Student: A lone tryptophan sits among the strands that form the site on this target, an AsnC/Lrp ligand-binding domain protein from Nanoarchaeota.

The target sequence is: MKRLYAIFKRIEKKEIFDDMKALYNLADELSINFNLENVKKKVISDIENNFFQLLLESKELSVYLTYWRSIDMLSLEVISKNIDPFSIYEHLKNTFIPKYYSVSIQQTQKQDLYE

The starting minibinder, our first template, is: QFNPEELESIIKGIQKFLDRYENGEISEEDVFEGMFRGVYSILMAFLLDEDEELRDLLKGLRRTDDPKKAHRLIKAILAELEEILEEEIEEENQ

Backbone model:
């Protein structure tokens, strides 16, 4: 199993990240682009804890995208069997994140391929 | 790459989820999928390389599918994060 963890931060100027439909659309995009089958997708929203999460799960790829509004961070966990998890990170960084973060500071953490 | 203010915000966020879970305000499924994955993902991105005890707790959290064990592990993780926060505050004061 291959694993990648990343954090996306935003400079203080903000756009509200509150589009649950966009997270479901992202799951559909990933399913198409990476030929995923039998994809389970779920969005969790907890306004009182300022918490928002996409869970996408399949045999070949799982993606967990977590937003904590109180600290304005978006964290990414990618677990893949054969797909290079960096490809998911680059897709999000170049296509999805810029739509919702007009100014962002990006932080890529160590890739954990075997744990 | 994160500072004590960010760590404190993460600790407070996890504590708030635990308080709601313990008060019966969150279903076990929501706790498992939201809190455990969120905690694991953020901490793996920030803290893995420097704290062996936190790393071991996170490995335990990842391996369990028992909500009661996951709950105990997150409490232990919070205690370790509070110790790390205290150490970082002391280092800034040097």
């Amino acid at each position: 199993m291959k694993r990648l963890y990343a954090i996306f931060k935003r400079i203080e100027k903000k756009e509200i990240f509150d589009d649950m439909k966009a997270l479901y659309n992202l799951a559909d995009e990933l399913s198409i682009n990476f030929n995923l089958e039998n994809v389970k997708k779920k969005v969790i929203s907890d306004i009182e804890n300022n918490f928002f999460q996409l869970l996408l799960e399949s045999k070949e790829l799982s993606v967990y995208l977590t937003y904590w509004r109180s600290i304005d961070m978006l964290s990414l966990e990618v677990i893949s069997k054969n797909i290079d998890p960096f490809s998911i990170y680059e897709h999000l960084k170049n296509t999805f994140i810029p739509k919702y973060y007009s100014v962002s500071i990006q932080q890529t953490q160590k890739q954990d391929l075997y744990e | 790459q994160f500072n004590p203010e960010e760590l404190e915000s993460i600790i407070k966020g996890i504590q708030k989820f635990l308080d709601r879970y313990e008060n019966g305000e969150i279903s076990e499924e929501d706790v498992f999928e939201g809190m455990f994955r969120g905690v694991y993902s953020i901490l793996m991105a920030f803290l893995l390389d420097e704290d062996e005890e936190l790393r071991d707790l996170l490995k335990g959290l990842r391996r369990t599918d028992d909500p009661k064990k996951a709950h105990r592990l997150i409490k232990a993780i919070l205690a370790e994060l509070e110790e790390i926060l205290e150490e970082e505050i002391e280092e800034e004061n040097q």

How do they meet?

Tutor: Mainly through the binder's first two helices, which lie against the target's strands and cover that tryptophan, Trp68. Every structure and outcome we discuss is computed, not measured.

Student: The binder's Arg62 rests against the target's Arg3, positive beside positive. What about phenylalanine in place of Arg62?

Tutor: That variant is expected to be a weaker binder. The ring meets the target's Arg3 and Tyr114, but the binder's Tyr40 loses the target's Glu77. Removing the repulsion apparently fails to compensate.

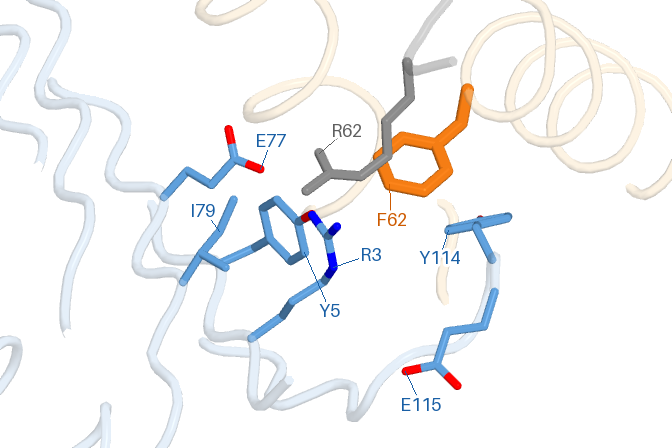
Phenylalanine in place of Arg62 near the target's Arg3 and Tyr114, with the old side chain gray, the new one orange and target residues blue. Dashes in these pictures mark polar contacts in a single prediction; the text counts only contacts that most of the models share.

Student: And methionine in place of Gly13, which only grazes the target's Trp68?

Tutor: We expect a stronger binder, and it becomes the template. Met13 lies against the target's Trp68 and Ile71. Some neighboring contacts go, but a flexible, nonpolar chain probably covers this greasy patch as glycine cannot.

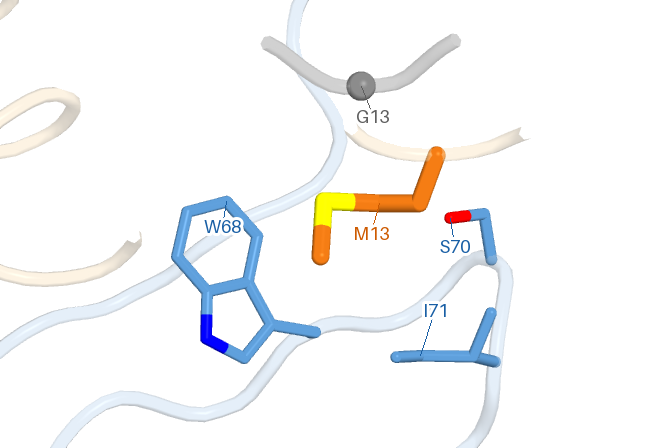
Methionine in place of Gly13, with the target's Trp68, Ser70 and Ile71.

Student: What about histidine in place of that Met13, against the same Trp68 and Ile71?

Tutor: Binding is expected to weaken. Histidine keeps the target's Trp68 and hydrogen-bonds to its Ser70, but leaves Ile71. Nonpolar coverage seems to be worth more here than the polar bond.

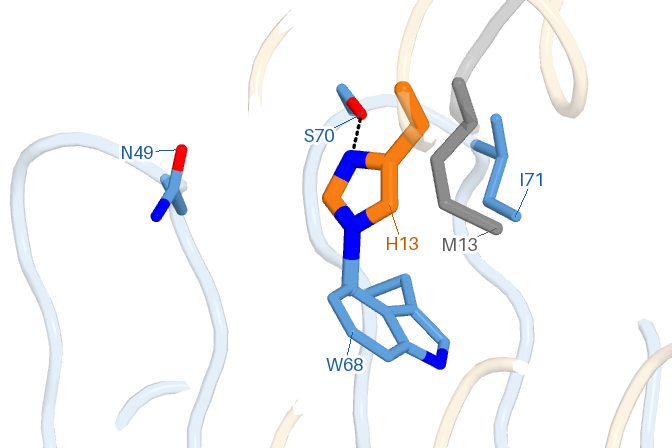
Histidine in place of Met13, with the target's Trp68, Ser70 and Ile71.

Student: Val31 touches the target's Asp46 and Phe51. How does methionine in place of Val31 fare?

Tutor: It is expected to make a weaker binder. Methionine finds no lasting partner, and the salt bridge to the target's Lys42 passes from the binder's Asp30 to its Glu33. Compact valine probably fits better.

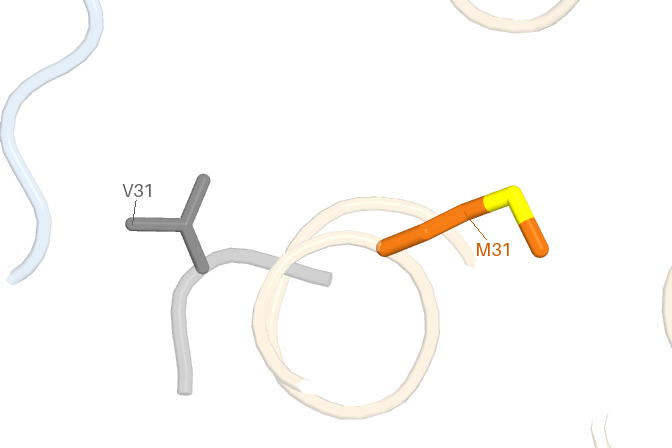
Methionine in place of Val31, with the old binder laid onto the new pose and no target residue close enough to draw.

Student: Gly34 makes a backbone hydrogen bond to the target's Gln53. What does alanine in place of Gly34 do?

Tutor: A stronger binder is expected, so the template now carries Met13 and Ala34. The bond survives, and the methyl group nestles against the target's Ile44, Phe51 and Gln53. It likely fills a small hollow, and alanine also favors a helix more than glycine does.

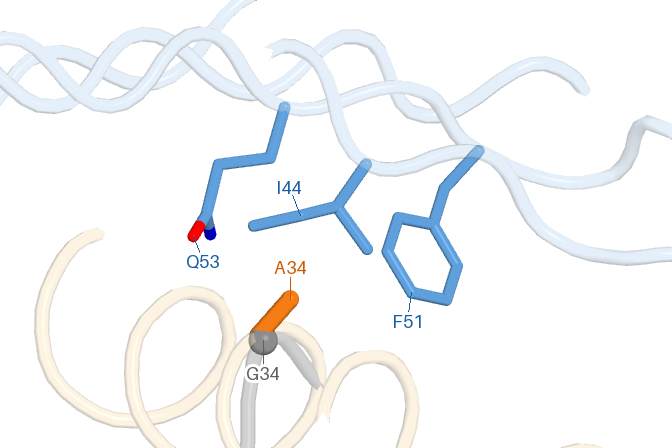
Alanine in place of Gly34, with the target's Ile44, Phe51 and Gln53.

Student: Ser41 just brushes the target's Tyr5, Ser75 and Glu77. Suppose we have phenylalanine in place of Ser41?

Tutor: This is expected to be a much weaker binder. No reliable arrangement of the complex emerges, so there are no new contacts to interpret. A bulky, rigid ring may simply not fit this largely polar spot.

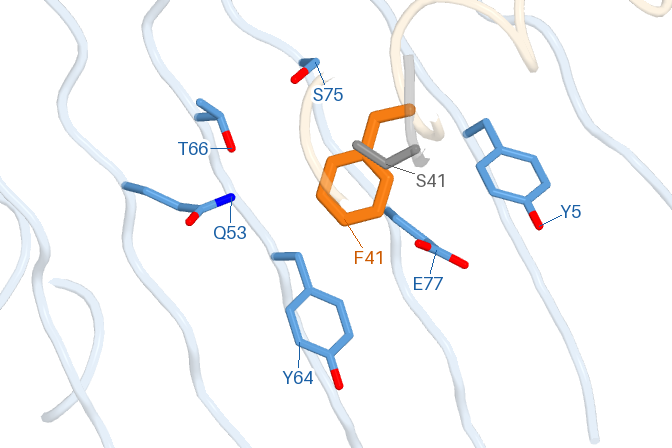
Phenylalanine in place of Ser41, with the target's Tyr5, Ser75 and Glu77.

Student: And methionine in place of Ile74, on the binder's fourth helix, with no lasting target contact?

Tutor: Predicted binding is about the same. Methionine stays clear of the target too, and the template stands.

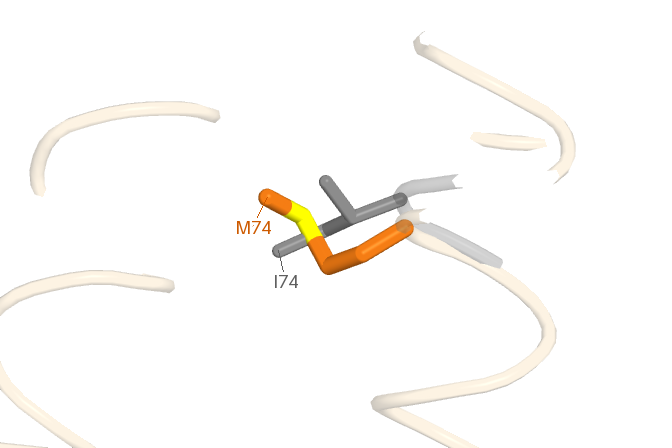
Methionine in place of Ile74, with no target residue close enough to draw.

Student: In this template Ile10 only skims the target's Ile71. What about threonine in place of Ile10?

Tutor: We expect neither a stronger nor a weaker binder. Threonine skims the same residue, and so faint a contact probably matters little. Ile10 stays.

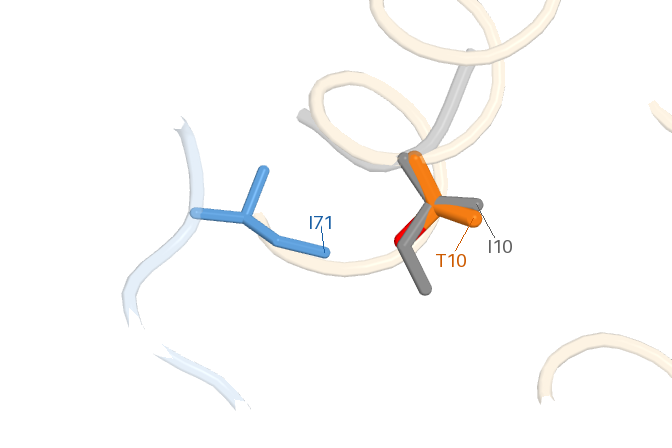
Threonine in place of Ile10, beside the target's Ile71.

Student: Now take threonine in place of Asp30, which forms a salt bridge with the target's Lys42, together with histidine in place of Ser41, which brushes its Tyr5, Ser75 and Glu77.

Tutor: The pair is expected to give a far weaker binder. Thr30 has no steady partner, while His41 presses against the target's Tyr64 and Glu77, hydrogen-bonding to the latter. The lost bridge, a stiff ring at 41, or both could be responsible.

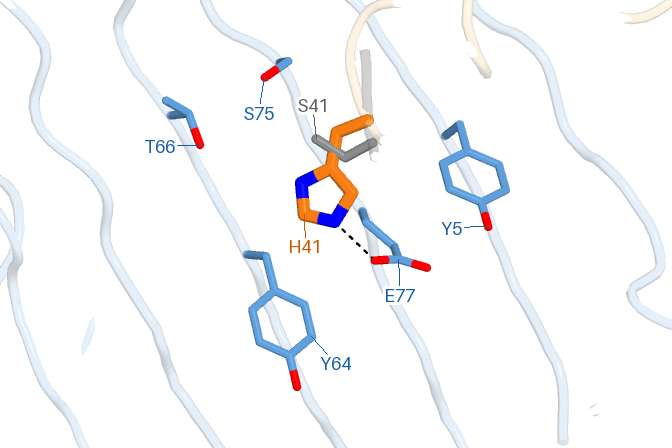
Histidine in place of Ser41, with the target's Tyr64, Ser75 and Glu77.

Student: Lys16 has no consistent target contact in the template. What happens with glutamate in place of Lys16?

Tutor: Expected binding hardly moves, and lysine stays. Glutamate finds no partner either, which may be why reversing the charge matters so little.

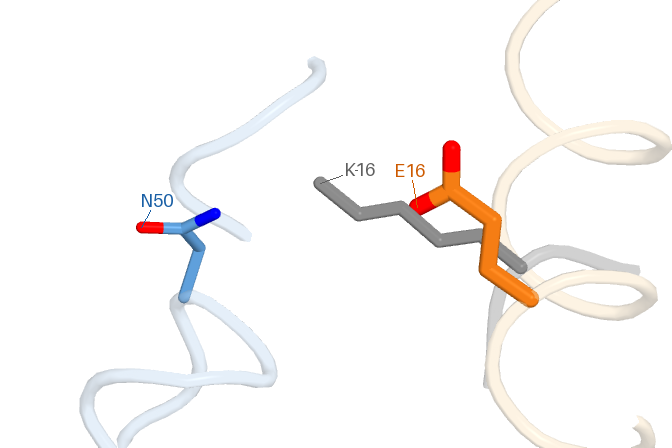
Glutamate in place of Lys16, near the target's Asn50.

Student: Ile42 sits on the target's Ile7 and Ser75, and Ala45 on its Tyr5, Ala6 and Ile7. What about alanine in place of Ile42 with valine in place of Ala45?

Tutor: A much weaker binder is expected. Ala42 scarcely reaches the target, Val45 keeps the same partners, and the binder's Phe17 loses the target's Phe51 and Trp68. A cavity at 42 or crowding at 45 might shift the helices, but this variant cannot separate the two.

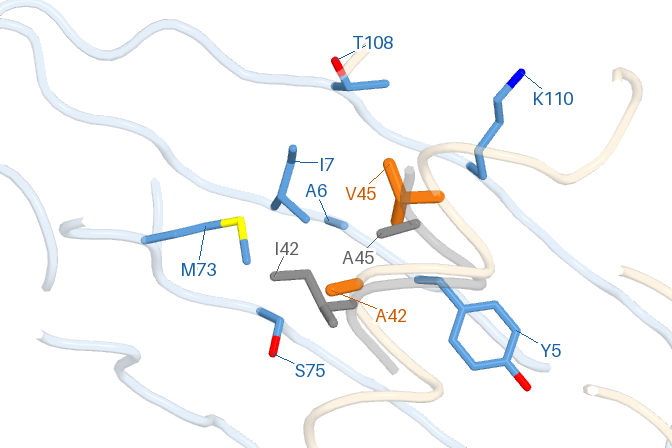
Alanine in place of Ile42 and valine in place of Ala45, with the target's Tyr5, Ala6, Ile7 and Ser75.

Student: At the binder's tip, Gln1 lightly touches the target's Lys9 and Gln107. And methionine in place of Gln1?

Tutor: It is expected to bind about equally well and is not kept. Methionine makes no lasting contact, and this end of the chain probably contributes little.

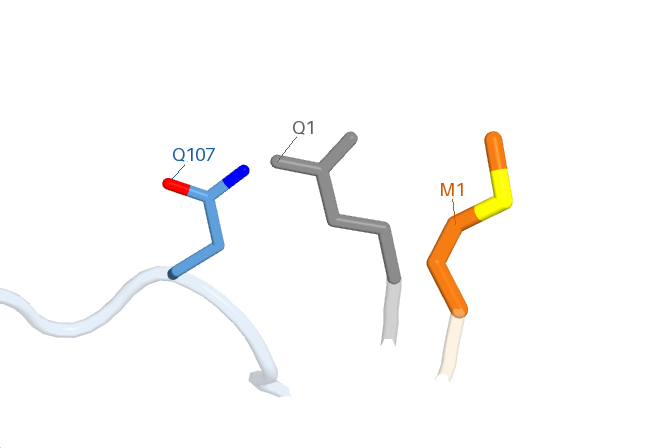
Methionine in place of Gln1, near the target's Gln107.

Student: Arg37 hydrogen-bonds to the target's Gln53 and leans on its Tyr64. How about tyrosine in place of Arg37?

Tutor: The expectation is a weaker binder. Tyrosine touches the target's Leu55 and Tyr64, but the hydrogen bond goes, and the binder's Val31 and Met35 lose the target's Phe51. The added packing seemingly cannot cover those losses.

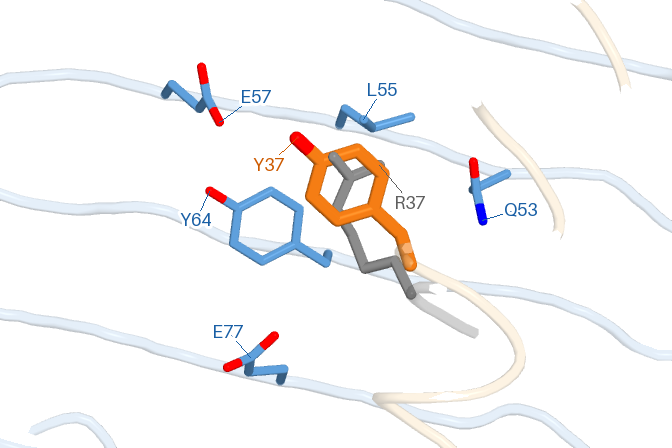
Tyrosine in place of Arg37, with the target's Gln53, Leu55 and Tyr64.

Student: Then lysine in place of Arg37, bringing the same charge to the target's Gln53 and Tyr64?

Tutor: This too is expected to be a weaker binder. Lysine keeps Tyr64 but makes no bond to Gln53. Both replacements lose that bond, suggesting that arginine's reach and hydrogen-bonding group matter beyond its charge.

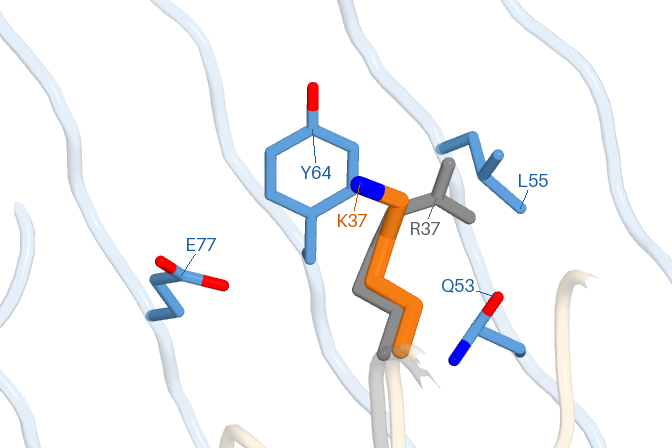
Lysine in place of Arg37, with the target's Gln53, Tyr64 and Glu77.

Student: Met35 lies on the target's Phe51, and Ile42 on its Ile7 and Ser75. What about phenylalanine in place of Met35 with leucine in place of Ile42?

Tutor: Together they are expected to make a stronger binder, and both join the template. Each keeps its old partners and also reaches the target's Trp68, which the binder's Phe17 gives up. Closer nonpolar packing around the tryptophan is a plausible reason, though neither mutation can be credited alone.

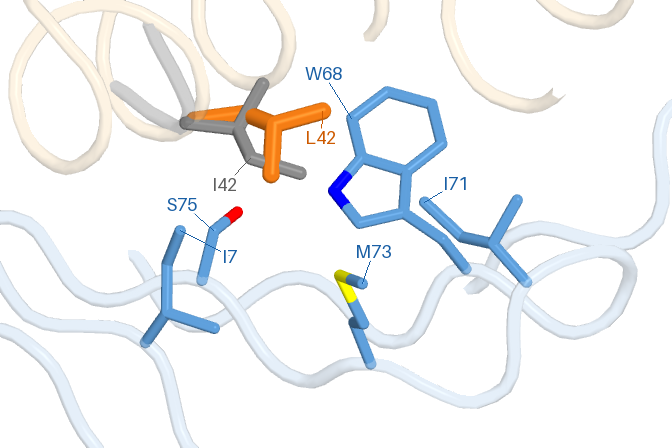
Leucine in place of Ile42, with the target's Ile7, Trp68 and Ser75.

Student: Leu48 is in a binder loop, with no steady hold on the target. And tyrosine in place of Leu48?

Tutor: Predicted strength is essentially unchanged, so leucine remains. Tyrosine gains no hold either, and a new touch between the binder's Met44 and the target's Tyr114 brings no evident benefit.

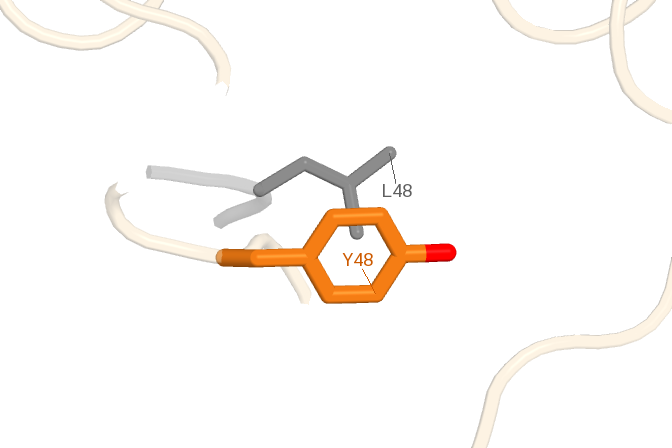
Tyrosine in place of Leu48, with no target residue close enough to draw.

Student: Ser41 now hydrogen-bonds to the target's Ser75. What does glutamine in place of Ser41 give?

Tutor: A comparable binder is expected, and serine stays. Glutamine instead touches the target's Tyr64 and hydrogen-bonds to its Glu77. Size alone therefore seems not to be the obstacle: a flexible polar chain may adapt where a ring cannot. Histidine made similar contacts, but in an earlier template and alongside another mutation.

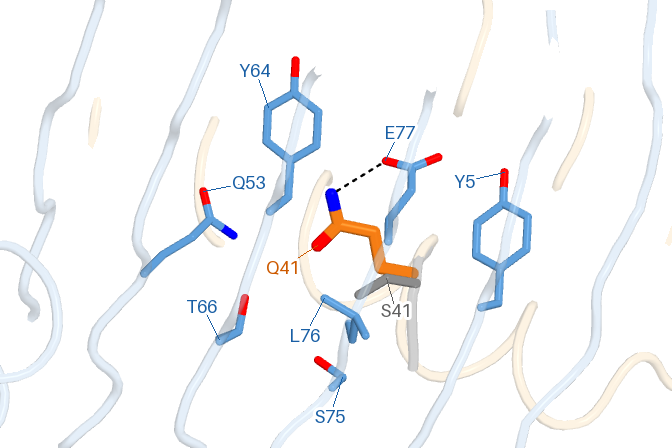
Glutamine in place of Ser41, with the target's Tyr64, Ser75 and Glu77.

Student: And tryptophan in place of Asp30, the salt-bridge partner of the target's Lys42?

Tutor: We expect a weaker binder. Tryptophan rests on the target's Ile44, but the bridge is gone, as are the hydrogen bonds from the binder's Arg37 and Ser41. The ring probably costs more in polar contacts than it gains in packing.

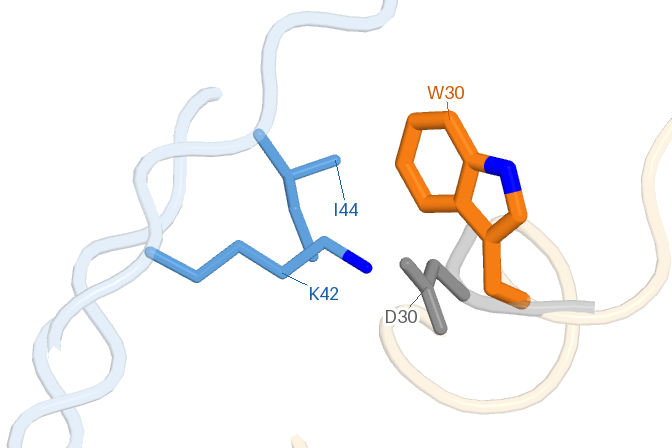
Tryptophan in place of Asp30, with the target's Lys42 and Ile44.

Student: Which design comes out best overall?

Tutor: The template with Met13, Ala34, Phe35 and Leu42. It is expected to be a far stronger binder than the start, and its interface is predicted with confidence.

Its sequence is: QFNPEELESIIKMIQKFLDRYENGEISEEDVFEAFFRGVYSLLMAFLLDEDEELRDLLKGLRRTDDPKKAHRLIKAILAELEEILEEEIEEENQ

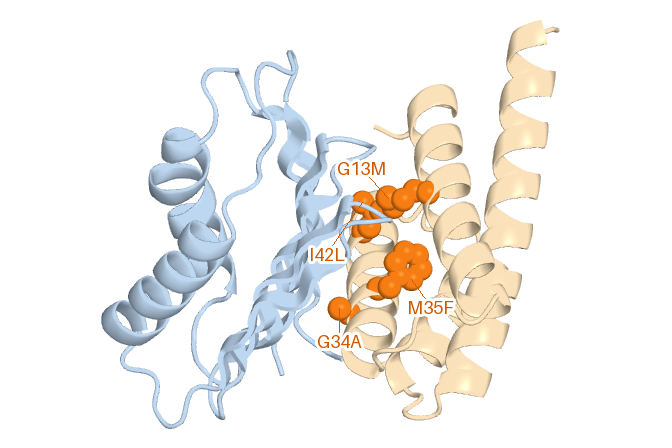
The whole final complex, with the target pale blue, the binder pale orange and the side chains that differ from the start as orange spheres.

Student: So what does this target want from a binder?

Tutor: The predictions favor nonpolar cover for the target's Trp68, Phe51 and Ile7. On the binder, that means methionine at 13 and the pairing of Phe35 with Leu42, with compact Val31 and Ala34 against the target's Phe51. The binder's Phe17, Ala45 and Phe46 complete this surface, though none is tested alone.

Around it, they favor an acid at binder position 30 for the target's Lys42, arginine at 37 for its Gln53, and serine or glutamine at 41. The tested changes at 1, 10, 16, 48 and 74 make little predicted difference. The predictions argue against phenylalanine at 41 or 62, histidine at 13, methionine at 31, shrinking 42 while enlarging 45, and trading the polar contacts at 30 or 37 for aromatic bulk.